User: The target is a Wzt C-terminal domain-containing protein from a Rubrobacteraceae bacterium, possibly just one domain of it. Where does my 84-residue minibinder sit?

Target: MAGNEGMRSFYAGDTIRIALEFESEAEVGRGIAIFYHENDPYWSLTFIGDAEPIAGEARYRMQLSAYITDNLPAGEYQFSYMRGERYGSQHDGLELAFDRVPDIRVVVTGEGSGVATKPTVAPRVLGWDWE

Starting binder: SAMDLLKAILQYELGVEPIVSIAGDYFVFQFSVPNEKADETVKKLKETIKYVEENVKAVQIEDYLIDVDQRPDMTNIWFFAKLG

Advisor: Its strands lie across a target sheet bearing Ile32, Tyr36, Thr46, Ile48 and Tyr81, and reach the neighboring loops. All structures and outcomes here are computed, not measured.

User: Each round builds on the best design so far, the template. How does S32F/K46H/W78E compare with the start?

Advisor: Its predicted binding is about the same, so the template stays. Binder Trp78 lies against target Ile34, Tyr36, Thr46 and Tyr81; glutamate keeps only Thr46 and adds a hydrogen bond to Ser44. Binder His46 loses lysine's salt bridge to target Asp92, while Phe32 reaches target Pro41 as well as Tyr42. Gains may offset losses, but the effects cannot be separated.

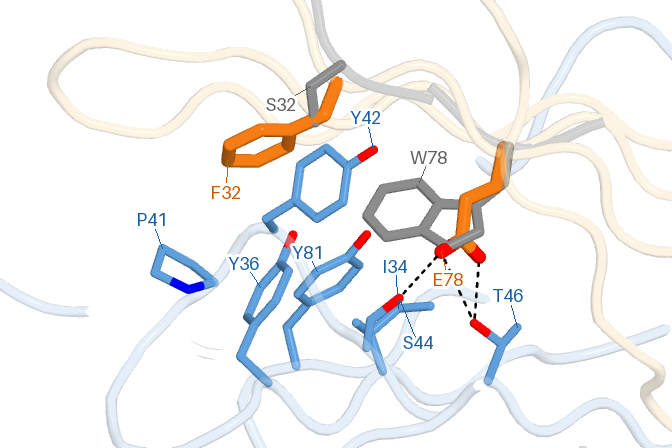
W78E and S32F, with old side chains gray, new ones orange, and target residues including Tyr36, Tyr42 and Thr46 blue. In every panel, a dashed line is a polar contact in that particular model; the text counts only contacts that most of the models share.

User: Is I66G predicted to be the better binder?

Advisor: Yes, and it becomes the template. Binder Ile66 only grazes target His91 and Leu94, and glycine just brushes Leu94. Elsewhere, binder Ser21, Ile22 and Gln30 gain contacts, while others disappear, including the salt bridge to target Asp92. The binder may settle differently, but the local contacts do not explain the gain.

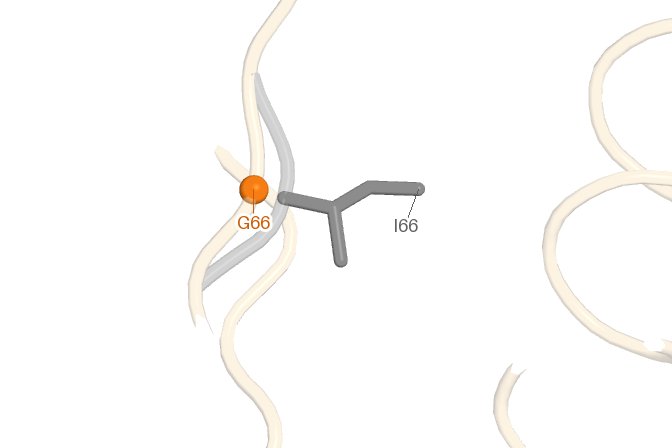
I66G, with no target residue close enough to draw.

User: Should L65W be avoided?

Advisor: Yes, predicted binding drops. Tryptophan keeps leucine's contacts with target Arg30, Ile48 and Leu94 and adds Gly31 and Ile32. However, binder Ser21 and Tyr64 lose hydrogen bonds, suggesting that the large ring disturbs the surrounding fit.

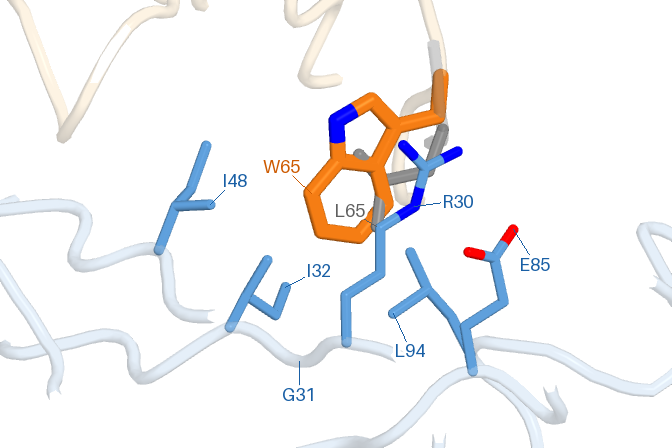
L65W beside target Arg30, Ile32, Ile48 and Leu94.

User: If the template acquires S21T, which way does binding move?

Advisor: Upward, according to the prediction, so it is carried forward. Serine's hydrogen bond to target Thr46 gives way to threonine resting against Leu72, and binder Ile22 gains contact with target Thr69. The added methyl group plausibly suits the nonpolar leucine.

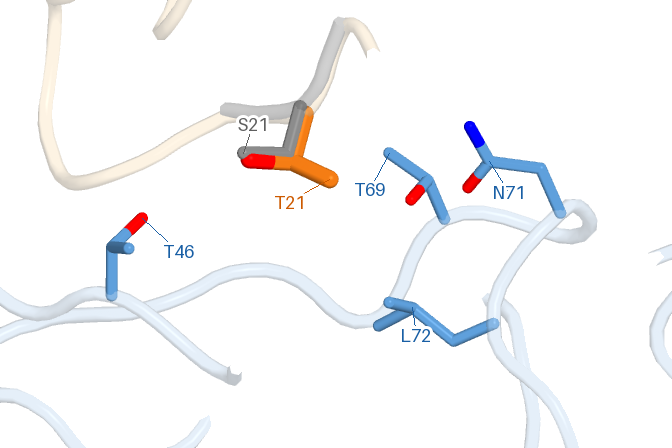
S21T among target Thr46, Thr69, Asn71 and Leu72.

User: Does F27P bring stronger binding?

Advisor: No, modelled binding matches the template, which stays. Neither residue has a lasting target contact, which may explain the tolerance, although proline usually suits strands poorly.

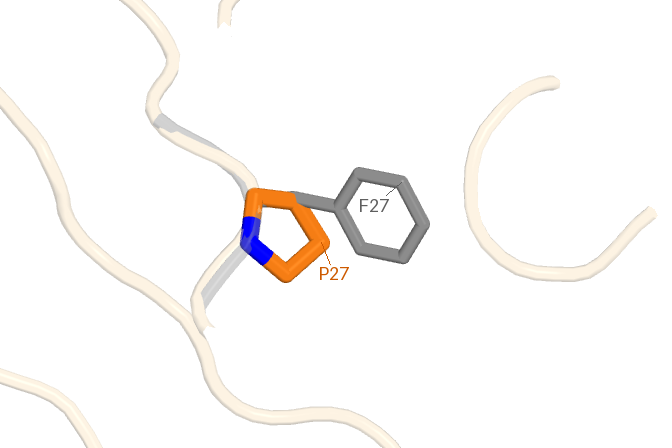
F27P, with no target residue within drawing range.

User: What's the verdict on V20I?

Advisor: Indifferent: no real change is predicted, and it is not kept. Both residues hydrogen-bond to target Asn71 through the backbone, which needs no extra side-chain carbon.

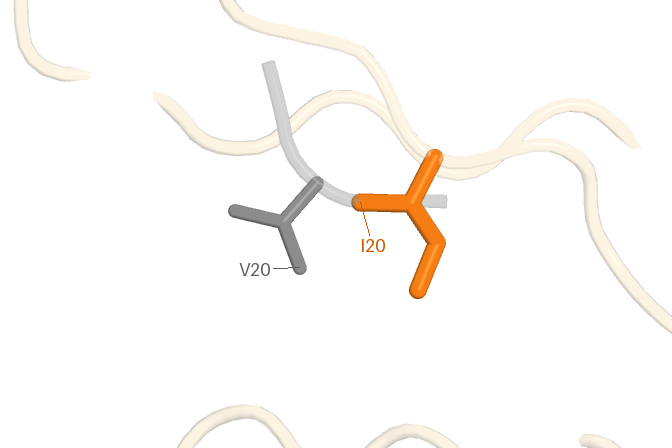
V20I, with no target residue near enough to show.

User: How does V20F/Y26V/D67P compare with the template?

Advisor: It falls far short in predicted binding. In the template, binder Val20 bonds to target Asn71, Tyr26 touches target Ile48, and Asp67 makes a hydrogen bond to target Tyr81 and a salt bridge to Arg83. The variant cannot be placed reliably. Replacing that carboxylate with a strand-distorting proline is a plausible cause, but this round does not isolate it.

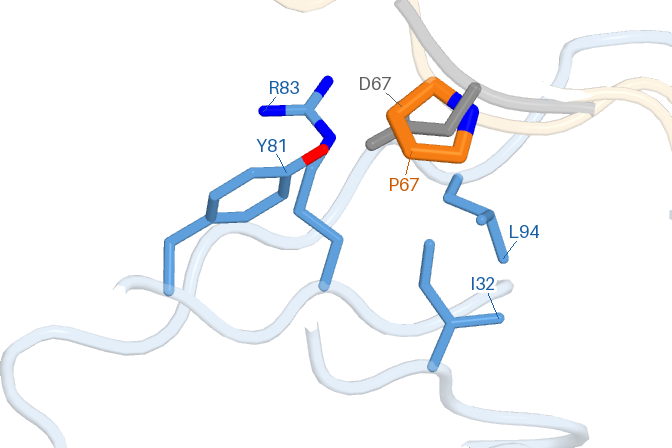
D67P laid onto the earlier pose, near target Ile32, Tyr81, Arg83 and Leu94.

User: Is V20F/Y26E/N76Y predicted to bind better?

Advisor: No, far worse, and its position on the target is uncertain. Binder Asn76 normally hydrogen-bonds to target Tyr36 and the Pro41 backbone, where tyrosine may be too large. This round and the previous one also share V20F and the loss of binder Tyr26, so either could contribute.

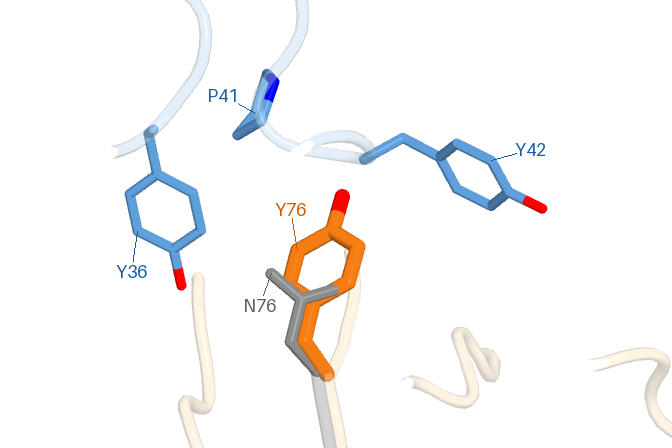
N76Y overlaid on the earlier pose, beside target Tyr36, Pro41 and Tyr42.

User: Should R71I be avoided?

Advisor: Not necessarily; it is predicted to be neutral, and the template stays. Isoleucine keeps arginine's contact with target Pro41 but loses Tyr36, and binder Thr21 slips off target Leu72. A positive charge appears dispensable here.

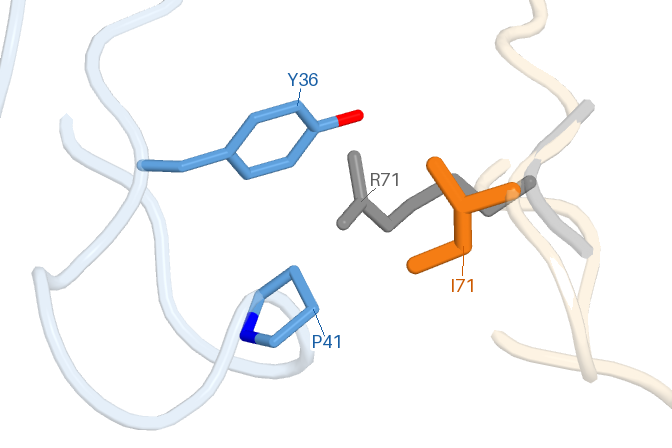
R71I next to target Tyr36 and Pro41.

User: Which way would binding move with V28Q?

Advisor: Sharply downward, the prediction says. Binder Val28 rests on target Thr46 in the middle of the interface, and the variant has no dependable placement. A longer, polar side chain probably fits badly in a space suited to compact valine.

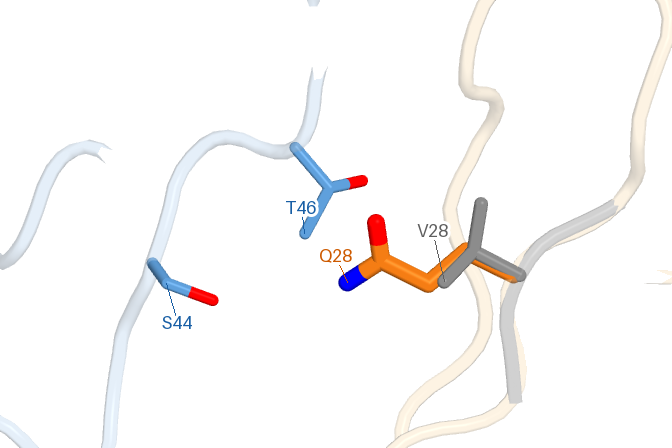
V28Q superimposed on the earlier pose, with target Ser44 and Thr46.

User: Does D69Y strengthen binding?

Advisor: No, computed binding weakens greatly. Binder Asp69 hydrogen-bonds to target Tyr36 and sits against Tyr81, whereas tyrosine yields no trustworthy arrangement. Its ring may crowd those aromatics while removing a well-placed hydrogen-bond acceptor.

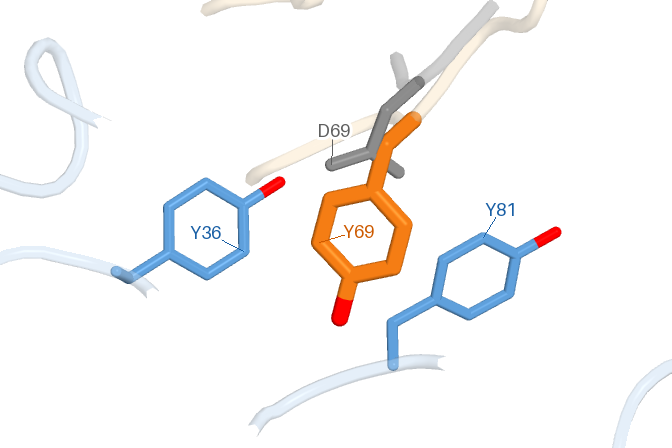
D69Y with target Tyr36 and Tyr81.

User: What's the verdict on F80Y?

Advisor: Unfavorable: much weaker predicted binding. Both rings touch target Ile32, Thr46 and Ile48, but nearby packing shifts, with binder Leu65 leaving target Ile48 and Leu94 for Ile32. The added hydroxyl is probably costly to bury in this largely nonpolar patch.

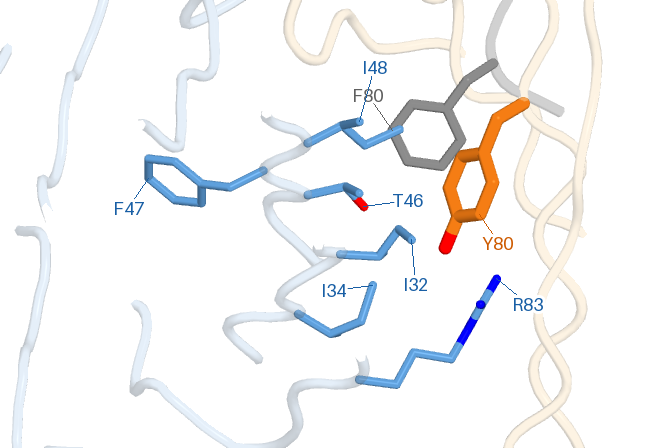
F80Y among target residues including Ile32, Thr46 and Ile48.

User: How does G24L/L65F/R71I measure up?

Advisor: It is predicted to fall far below the template. Binder Leu24 touches target Ile48 and Ser65 but loses glycine's backbone hydrogen bond to the latter. Binder Phe65 trades target Leu94 for Ile32, and Ile71 again loses target Tyr36. Since R71I alone is neutral, suspicion falls on the added bulk at 24, 65 or both.

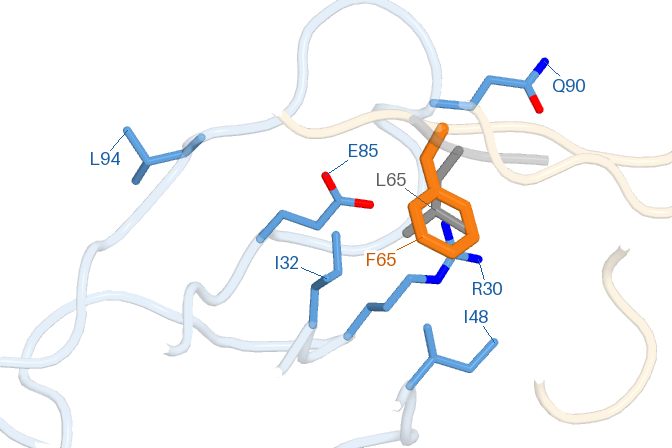
L65F near target Arg30, Ile32, Ile48 and Leu94.

User: Is T21D predicted to be the better binder?

Advisor: No, worse. Aspartate hydrogen-bonds to target Thr69 but gives up threonine's contact with Leu72, while binder Ile22 loses its hold on Thr69. The new bond apparently does not repay the lost packing.

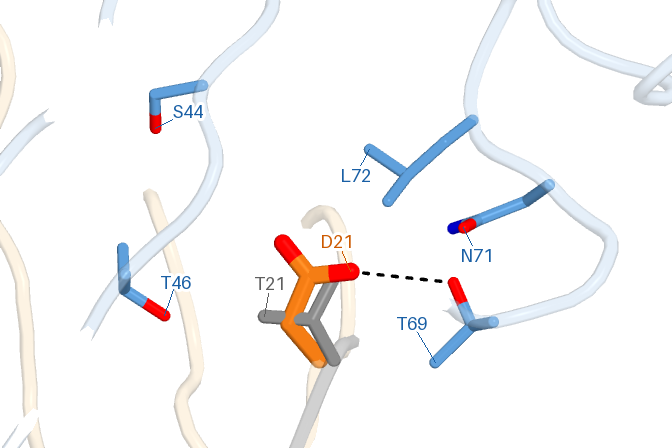
T21D near target Thr46, Thr69, Asn71 and Leu72.

User: Should G24A/K44R/G66I be avoided?

Advisor: No, it boosts predicted binding and becomes the template. Binder Ala24 keeps the backbone bond to target Ser65, and Arg44, like the lysine before it, makes no lasting contact. Restored binder Ile66 pairs its backbone with target His91, where glycine only skims that loop. Binder Lys46 also regains its salt bridge to target Asp92, and Leu65 touches target His91 again. A closer grip on the loop may help, but no substitution earns sole credit, especially as removing Ile66 helps in an earlier setting.

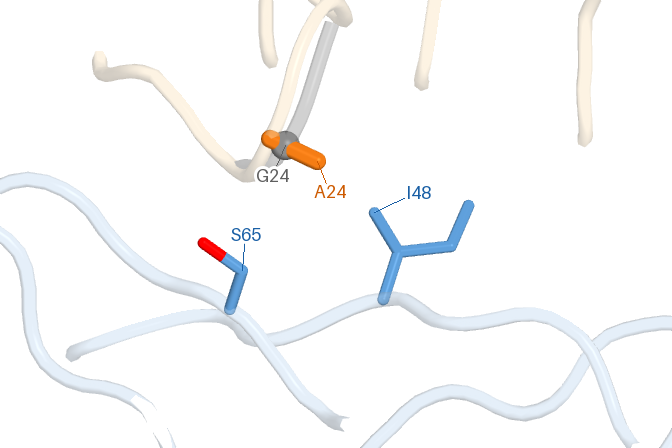
G24A beside target Ile48 and Ser65.

User: If this template acquires R71E, where does binding go?

Advisor: Downward, by prediction. Glutamate touches target Tyr36 and Pro41 as arginine does, and binder Met74 gains contact with Pro41, so the contacts do not explain the drop. Since isoleucine is tolerated, the negative charge may be responsible, perhaps through repulsion from binder Asp69.

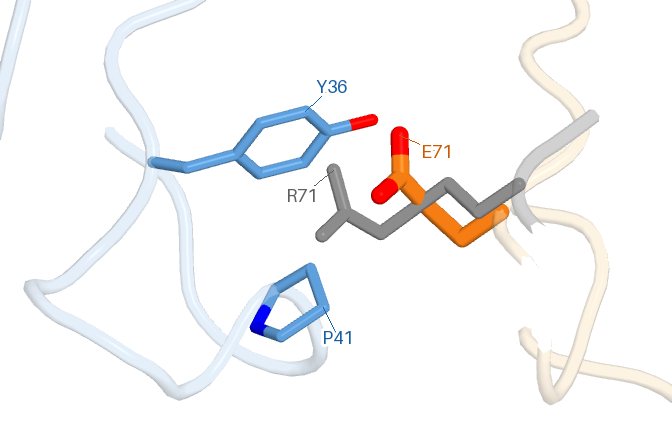
R71E alongside target Tyr36 and Pro41.

User: Which design is best overall?

Advisor: The one carrying S21T/G24A/K44R, with position 66 back to its original isoleucine. It is predicted to bind far better than the start, with a confidently modelled interface.

Final binder: SAMDLLKAILQYELGVEPIVTIAADYFVFQFSVPNEKADETVKRLKETIKYVEENVKAVQIEDYLIDVDQRPDMTNIWFFAKLG

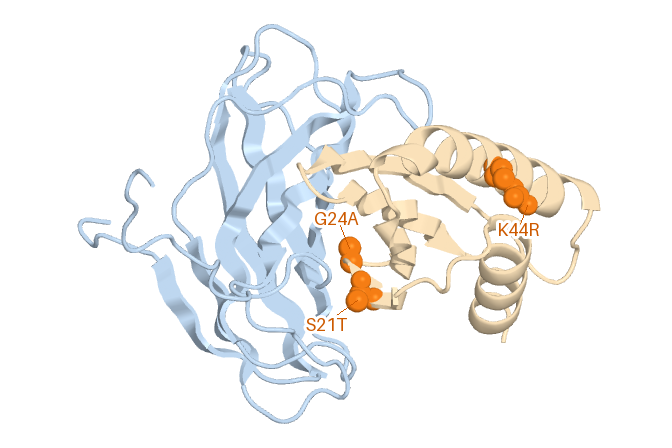
The final complex, with the target pale blue, the binder pale orange and side chains that differ from the start as orange spheres.

User: What does this target want from a binder?

Advisor: The predictions favor a closely fitted nonpolar center, with compact Val28, hydroxyl-free Phe80 and medium-sized Leu65 on the binder facing the patch around target Ile32, Thr46, Ile48 and Leu94. Binder Trp78 extends this packing, though one combined variant tolerates its loss.

Alongside, they favor short polar side chains: binder Asp67, Asp69 and Asn76 bond to target Tyr81, Arg83 and Tyr36, although only Asp69 is tested alone. At the edges, they favor threonine at binder position 21 against target Leu72, a small residue at binder position 24, and backbone pairing with target Ser65, Tyr67 and His91.

They argue against extra polarity at binder positions 28 and 80, large rings at 65 and 69, and negative charge at 21 and 71.